# Tuning a minibinder against a LuxR family regulator

The target is a LuxR family transcriptional regulator from Reyranella sp. CPCC 100927, or possibly one domain of it. Its site is mostly helical, with short pieces of strand and loop, and mixes nonpolar and charged side chains.

Target sequence: MRRASTAARWQSAARIEAGSNIAAVAAAFADAIAPSGYTHSVLAAFLPADRGPPPYVFFSNTPDVWRQTYLDNNMSAIDSVIAESRRRIAPFTWAELLAMRPEPPEEEPLSAFSAACGLEDGFVVPIHGPGGYVAVASLLSTRSLPSPPPEQRAWLYMLSFLAHERCRALKNVDPGGPQIEKLTARENDCLRWVAAGKSDWETGRILGIAPTTVKFHVERARRKLGAHSRTQAVARLFLRGGS

Starting binder, 75 residues: MSRSVRRGRRLLRRLRRRIRRLARKDPSSRFYARILEFFETFALAFGGADEATVRRILRRFVESSGNPAGLAIFD

Structure prediction before any mutation:
């Protein structure tokens, strides 16, 4: 890295931190990682694996067909990148993951599909938080890249961390807003099943309470999170570290 | 090298020592292991951070962990 590129690197980090919306953060992140050879990126958050809901995607510029197919088929449930991200603190490449274990046969369709979409290489940054919260930044390339040296890994990790923190702040209105009340255990339970895609009736069956009682708890949770919709309440629940 | 960068380097050395002490006192703690790993990653990524930048980023990481006891590394 030349001296001018060091100053430019921190200007790039500052642009990520200053992003006024998710699209601005995503664009600044894409610009910051491009000199390292990464043409595409995904930042997404995952609930603990035993719950099984689809990920919360902050941003993605992967081909639409890849993203849609991945989500529609719940590929995060079989994707070794996600499984390894839950166990690992340090970032890793696709090649390093493959070297640690052979690809299981159930993953072959994902690998073939990613290659068919032109995605040849990846650098994966796990980001852990409380309550089993994991976010994953996947930095992707249309060509095979050399294994990043330690300084470059550290830099890509820092960019991913900053992008994640800014995205969480943008999805959460806590800065400068009223203090959010704590959710009761019942409010938390109800909202988590709603986040998993269950209706009030289904949630009531699971929890042993009436659907009208579920509706009451979800509405109280929504108001406590300062959300204008159930969808926004779900986003805020996820992004506060799996309360 | 500016004064603020020299202060940043001294802060990094002080924080490294403190984090390692805390990790040794509680070797089963994933929390201090994660802070130490993040700290070493930050130190490797940025050789010229000023003191304000070091404090801001490391504080944000500790705060994002959900355990405010980790702010003691800054005492």
């Amino acid at each position: 890295m030349r001296r001018a590129s060091t100053a430019a690197r921190w200007q790039s980090a500052a642009r990520i931190e200053a992003g006024s919306n998710i699209a601005a953060v995503a664009a600044a992140f894409a610009d910051a990682i491009a000199p390292s050879g990464y043409t595409h990126s995904v930042l997404a958050a995952f609930l603990p694996a035993d719950r099984g809901p689809p990920p919360y995607v902050f941003f993605s510029n992967t081909p639409d067909v890849w993203r849609q197919t991945y989500l529609d088929n719940n590929m995060s449930a079989i994707d070794s990148v996600i499984a390894e991200s839950r166990r690992r603190i340090a970032p890793f490449t696709w090649a390093e993951l493959l070297a640690m274990r052979p690809e299981p046969p159930e993953e072959e369709p994902l690998s073939a599909f990613s290659a068919a979409c032109g995605l040849e290489d990846g650098f994966v940054v796990p980001i852990h938080g409380p309550g089993g919260y994991v976010a994953v930044a996947s930095l992707l390339s249309t060509r095979s890249l050399p294994s990043p040296p330690p300084e470059q890994r550290a830099w890509l990790y820092m960019l991913s961390f900053l992008a994640h923190e800014r995205c969480r702040a943008l999805k959460n209105v806590d800065p400068g807003g009223p203090q959010i009340e704590k959710l009761t255990a019942r409010e938390n339970d109800c909202l988590r099943w709603v986040a998993a895609g269950k209706s009030d009736w289904e949630t009531g069956r699971i929890l042993g309470i009436a659907p009208t009682t579920v509706k009451f708890h979800v509405e109280r949770a929504r108001r406590k999170l300062g959300a204008h919709s159930r969808t926004q309440a779900v986003a805020r629940l996820f992004l506060r570290g799996g309360s | 090298m500016s004064r603020s960068v020299r202060r940043g380097r001294r802060l990094l050395r002080r924080l490294r020592r403190r984090i390692r002490r805390l990790a040794r006192k509680d070797p089963s703690s994933r929390f201090y292991a994660r802070i130490l790993e993040f700290f070493e990653t930050f130190a490797l990524a940025f050789g010229g951070a000023d003191e304000a930048t070091v404090r801001r980023i490391l504080r944000r990481f500790v705060e994002s962990s959900g355990n405010p006891a980790g702010l003691a590394i800054f005492d």

All structures and binding outcomes here are computational predictions, not laboratory measurements. Each trial alters the current lead, the best design so far. Changed residues always belong to the binder, and the partners they touch belong to the target.

## Trial 1: A45G and F46I

Problem: In binder helix 2, Ala45 touches Ala154 and Met158, and its backbone hydrogen-bonds to Arg9. Binder Phe46 rests against Trp10. Does A45G with F46I weaken or strengthen the predicted association?

Solution: It weakens it greatly, leaving no reliable placement for the binder. Glycine may loosen the helix, and isoleucine lacks an aromatic face, but their effects cannot be separated.

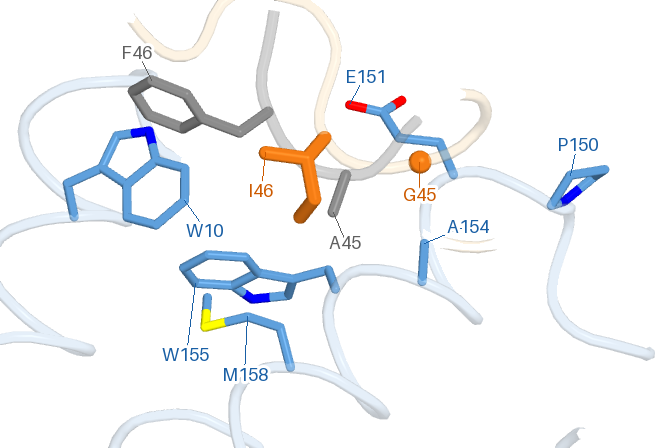
A45G and F46I near target Trp10, Ala154 and Met158, with old side chains gray, new ones orange and target residues blue. Throughout, dashed lines are the polar contacts of just the one model drawn; the discussion ignores those that don't recur across predictions.

## Trial 2: R60L

Problem: Arg60, in binder helix 3, forms a salt bridge with Glu17 and touches Phe161 and Glu165. Would R60L be expected to raise or lower binding?

Solution: Neither; binding likely stays similar, and the change is not kept. Leucine retains Phe161 and Glu165 as the binder shifts, and contacts gained elsewhere may offset those lost, including the salt bridge.

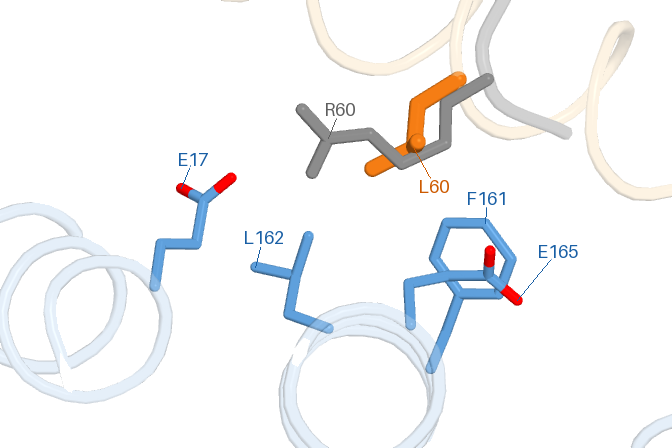
R60L beside target Glu17, Phe161 and Glu165.

## Trial 3: T53L

Problem: Thr53, in binder helix 3, has no consistent target partner. What happens to predicted binding with T53L?

Solution: It likely drops sharply. No dependable bound arrangement emerges, and the contacts do not explain why.

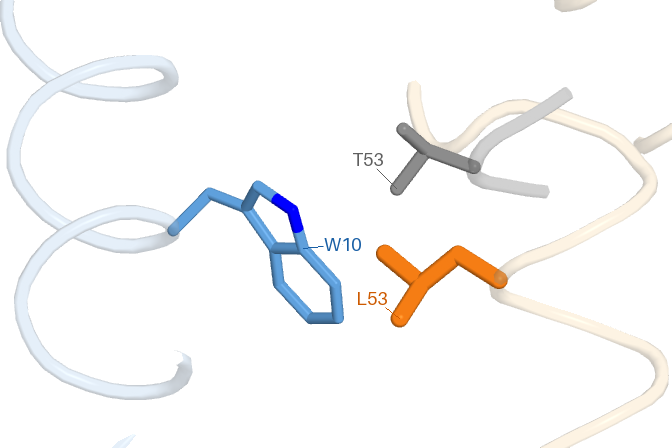
T53L near target Trp10.

## Trial 4: F61V

Problem: Phe61, in binder helix 3, lies against Phe161. Does F61V weaken or strengthen the modelled association?

Solution: It weakens it severely, and the binder's position becomes uncertain. Valine is probably too short to replace the contact between the two rings.

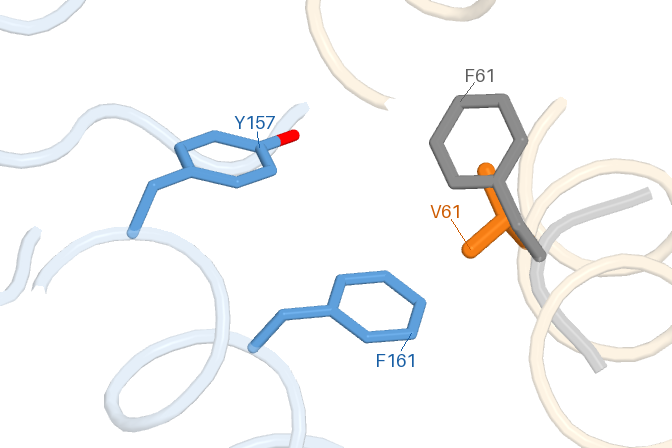
F61V beside target Tyr157 and Phe161.

## Trial 5: E37F, F42L and R60L

Problem: In binder helix 2, Glu37 touches Ile89 and Phe42 touches Met158, while Arg60 still pairs with Glu17. Would E37F, F42L and R60L together be expected to raise or lower binding?

Solution: Raise it, most likely, and by a lot, so this becomes the current lead. Phe37 spreads across Ile89, Ala90, Pro91 and Tyr157, a largely nonpolar patch that plausibly suits a ring better than a charge. Leu42 keeps Met158, and Leu60 keeps Phe161 and Glu165. This trial alone cannot assign the credit.

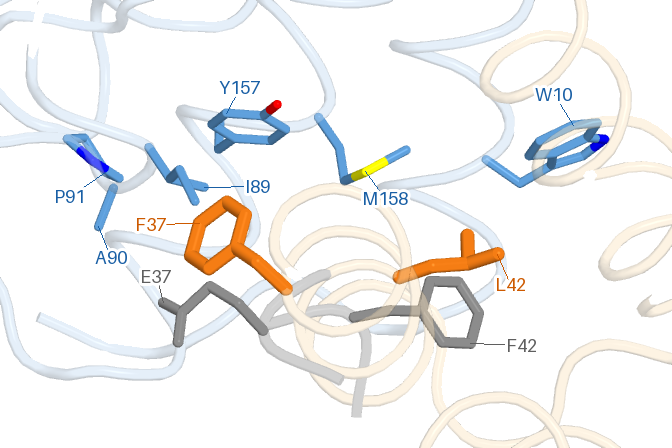
E37F and F42L with target Ile89, Pro91, Tyr157 and Met158.

## Trial 6: L42K, F46Y and P68F

Problem: Binder Leu42 touches Met158, and Phe46 now sits among Arg9, Trp10, Ala13, Trp155 and Met158. Pro68, in binder helix 4, has no lasting partner. What happens to modelled binding with L42K, F46Y and P68F?

Solution: It likely falls steeply, with no trustworthy complex predicted. Burying a charge or a hydroxyl near target Met158 may be costly, though P68F could also contribute.

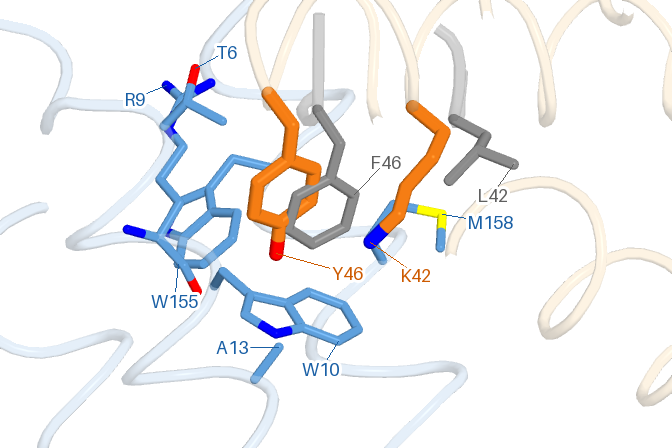
F46Y and L42K, laid onto the earlier design's pose, near target Trp10, Trp155 and Met158.

## Trial 7: R34Y, F37L and S65Q

Problem: In binder helix 2, Arg34 touches Ile89 and His128, and Phe37 covers the Ile89 patch. Ser65, in helix 3, grazes Gly129 and Pro130. Do R34Y, F37L and S65Q weaken or strengthen the predicted association?

Solution: They do neither, so the current lead stands. Tyr34 and Gln65 both hydrogen-bond to the His128 backbone, while Leu37 loses Pro91 and Tyr157. Gains and losses may cancel.

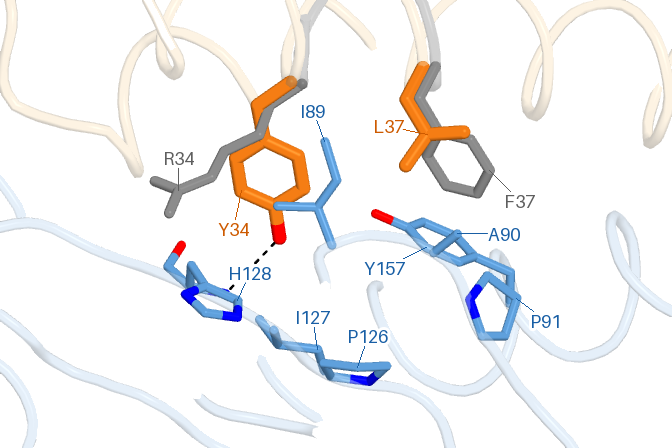
R34Y and F37L with target Ile89, Pro91, His128 and Tyr157.

## Trial 8: F37Y and L60Y

Problem: Binder Phe37 occupies the Ile89 patch, and Leu60 meets Phe161 and Glu165. Would F37Y with L60Y be expected to raise or lower binding?

Solution: Lower it, most likely. Tyr37 keeps the same partners, Tyr60 trades Glu165 for Leu162, and binder Leu42 and Leu44 lose contacts. The larger side chains may nudge helix 2 out of position.

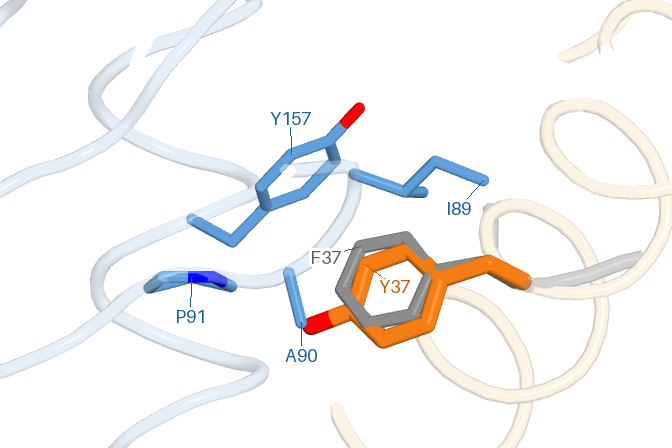
F37Y against target Ile89, Ala90, Pro91 and Tyr157.

## Trial 9: L42F

Problem: Binder Leu42 touches only Met158. What happens to predicted binding when L42F restores the starting residue?

Solution: It likely goes up, and the change is kept. Phe42 reaches Trp10 as well as Met158, probably filling the space better. The current lead now differs from the trial 2 variant only by E37F, which points to Phe37 as the source of the earlier gain.

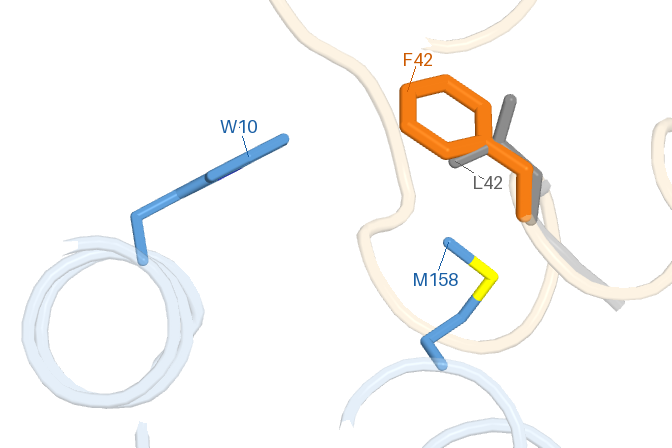
L42F beside target Trp10 and Met158.

## Trial 10: F38K, F42Y and L44F

Problem: Along binder helix 2, Phe38 touches Tyr157, Met158 and Phe161; Phe42 touches Trp10 and Met158; and Leu44 touches Pro150, Glu151 and Ala154. Do F38K, F42Y and L44F weaken or strengthen the computed association?

Solution: They weaken it greatly. Lys38 keeps only Tyr157, Tyr42 merely brushes Met158, and Phe44 loses Pro150. Polar groups seem ill suited to the surface around target Met158, although no change is tested alone.

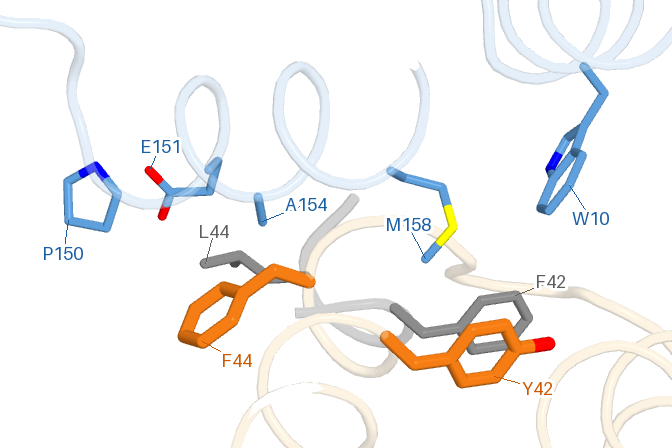
L44F and F42Y with target Trp10, Pro150, Ala154 and Met158.

## Trial 11: T53L

Problem: In the current lead, Thr53 now contacts Trp10. Would T53L be expected to raise or lower binding in this setting?

Solution: Lower it, most likely. Leu53 still touches Trp10, so the contacts offer no explanation, but leucine has now fared worse than threonine in two backgrounds.

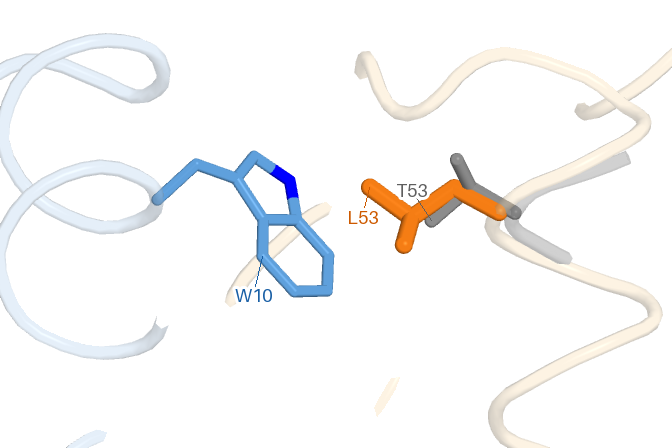
T53L beside target Trp10.

## Trial 12: A45M and L60M

Problem: Binder Ala45 sits against Ala154 and Met158, with its backbone hydrogen-bonded to Arg9. Binder Leu60 meets Phe161 and Glu165. What happens to computed binding with A45M and L60M?

Solution: It likely goes down. Met60 keeps the same partners. Met45 touches Arg9, Glu151, Ala154 and Trp155 but loses Met158 and the hydrogen bond, suggesting that bulk here prevents a close approach.

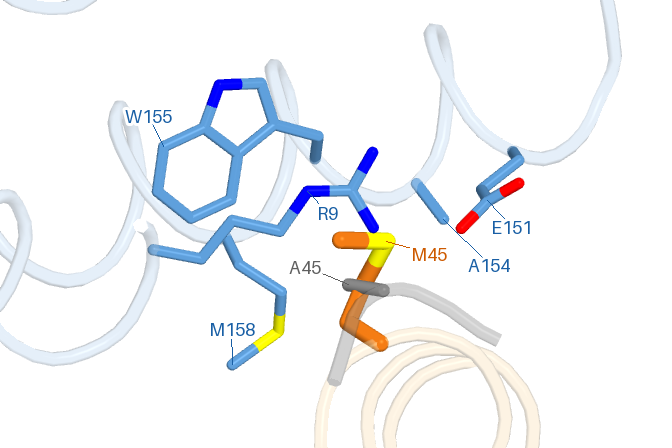
A45M among target Arg9, Glu151, Ala154, Trp155 and Met158.

## Trial 13: T41V, A45L and F61K

Problem: Thr41, in binder helix 2, touches Ala154, Tyr157 and Met158. Binder Ala45 meets Arg9, Ala154 and Met158, and Phe61 meets Phe161. Do T41V, A45L and F61K weaken or strengthen the predicted association?

Solution: They weaken it drastically, and no convincing complex forms. Crowding at position 45 and losing the ring at 61 would both fit earlier trials; valine's part is unknown.

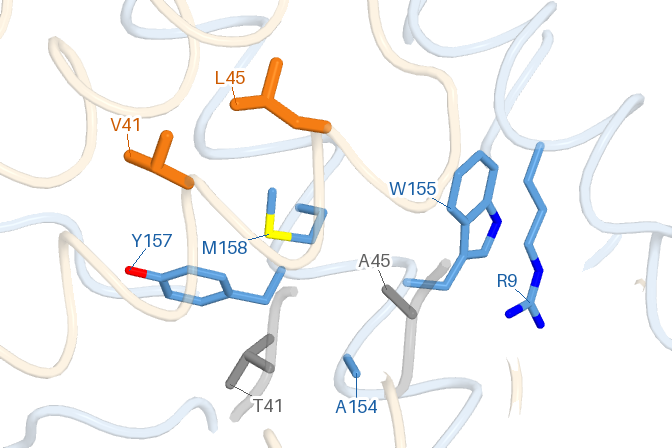
A45L and T41V, laid onto the earlier design's pose, near target Arg9, Ala154, Tyr157 and Met158.

## Trial 14: A33V

Problem: Ala33, in binder helix 2, only skims Ile89. Would A33V be expected to raise or lower binding?

Solution: Neither; binding is likely about the same, and alanine stays. Val33 makes fuller contact with Ile89, but this peripheral contact appears to add little.

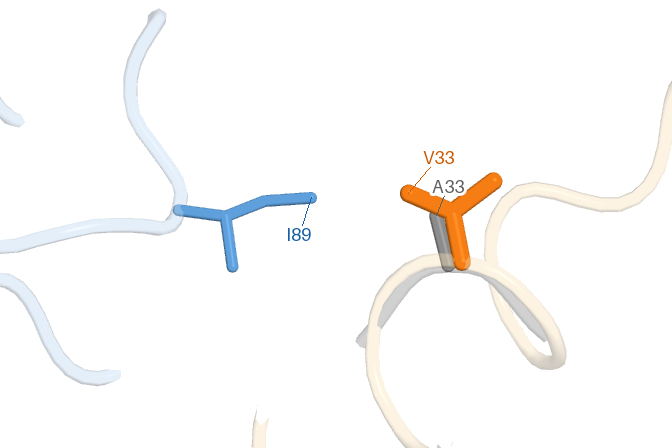
A33V beside target Ile89.

## Trial 15: S28E and S65Q

Problem: Ser28, in a binder loop, has no regular target partner, and binder Ser65 just brushes Pro130. What happens to predicted binding with S28E and S65Q?

Solution: It likely goes up, and both changes enter the current lead. The longer Gln65 hydrogen-bonds to the His128 backbone, a plausible source of the gain. Glu28 still has no regular partner, but an indirect effect on this positively charged binder cannot be excluded.

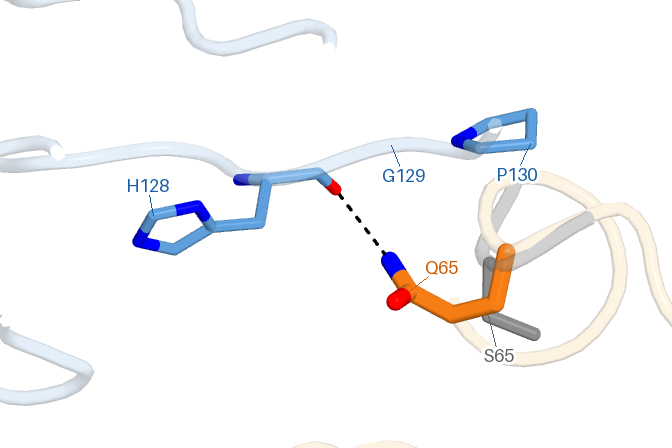
S65Q beside target His128, Gly129 and Pro130.

## Trial 16: A33Q, L44P and L60K

Problem: Binder Ala33 grazes Ile89; Leu44 touches Pro150, Glu151 and Ala154; and Leu60 touches Phe161 and Glu165. Do A33Q, L44P and L60K weaken or strengthen the modelled association?

Solution: They weaken it greatly. Gln33 and Lys60 keep the old contacts, but Pro44 retains only Glu151, and binder Phe38 and Thr41 both lose Met158. Proline lacks the backbone hydrogen that a helix relies on and may distort helix 2.

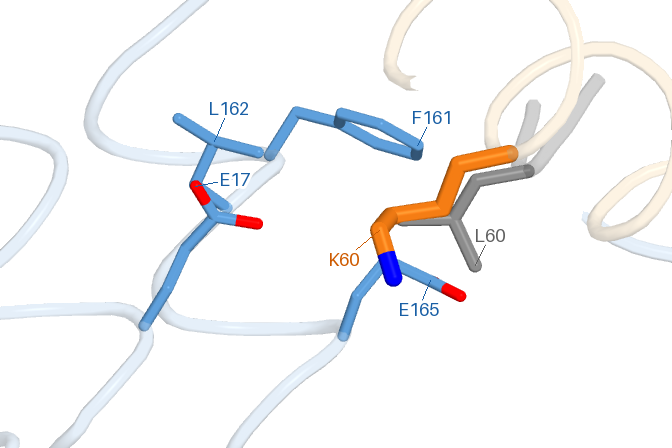
L60K near target Glu17, Phe161 and Glu165.

## Trial 17: A33S and F37L

Problem: Binder Ala33 lightly touches Ile89, while Phe37 spans Ile89, Ala90, Pro91 and Tyr157. Would A33S with F37L be expected to raise or lower binding?

Solution: Lower it, most likely. Ser33 still only grazes Ile89, and Leu37 again misses Pro91 and Tyr157. Its shorter reach is the likelier cause, this time without new hydrogen bonds to compensate.

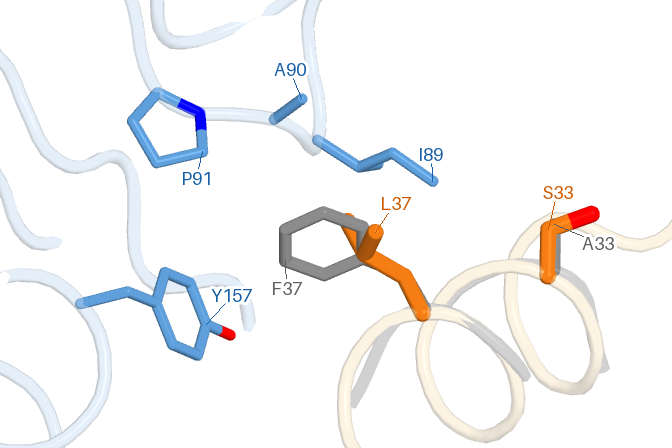
F37L and A33S with target Ile89, Ala90, Pro91 and Tyr157.

## Trial 18: F37G

Problem: Binder Phe37 links the target's Ile89 loop with Tyr157. What happens to modelled binding with F37G?

Solution: It likely goes down. Gly37 makes no lasting contact, so the patch presumably goes uncovered, and glycine may also loosen the helix.

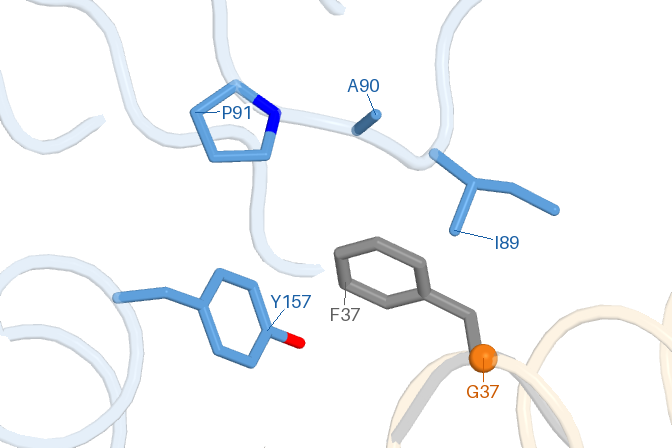
F37G near target Ile89, Ala90, Pro91 and Tyr157.

## What this target wants from a binder

The best design comes from trial 15 and carries S28E, E37F, R60L and S65Q. It is predicted to bind far better than the start, with a confidently modelled interface.

Final binder: MSRSVRRGRRLLRRLRRRIRRLARKDPESRFYARILFFFETFALAFGGADEATVRRILRLFVESQGNPAGLAIFD

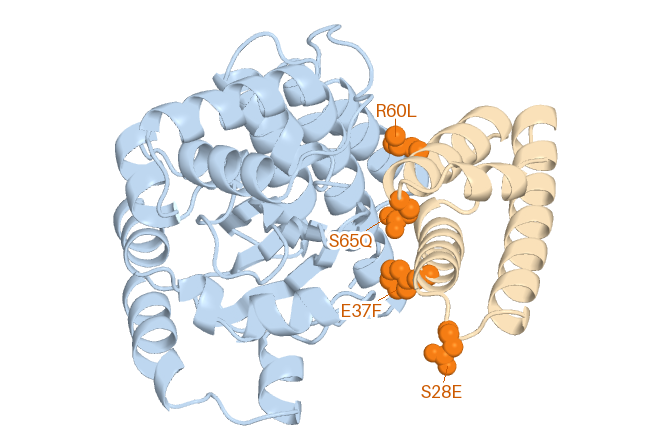
The final complex, with the target pale blue, the binder pale orange and side chains that differ from the start as orange spheres.

The predictions favor a phenylalanine-rich face on binder helices 2 and 3. The clearest evidence is for Phe37 on the target's Ile89 loop and Tyr157, Phe42 on Trp10 and Met158, and Phe61 on Phe161. Binder Phe38, Thr41, Leu44 and Phe46 fill out the interface, and small Ala45 appears to let its backbone reach target Arg9, though these five are changed only in combinations.

Around this core, the favored binder has threonine at 53, an untested Arg56 salt bridge to target Glu17, and a Gln65 hydrogen bond to the target's His128 backbone. Binder position 60 accepts arginine or leucine, and 33 accepts alanine or valine.

The predictions argue against shrinking the core rings or placing leucine at 53. Less directly, they disfavor charges or hydroxyls in place of the core phenylalanines, bulk at 45, and glycine or proline within helix 2.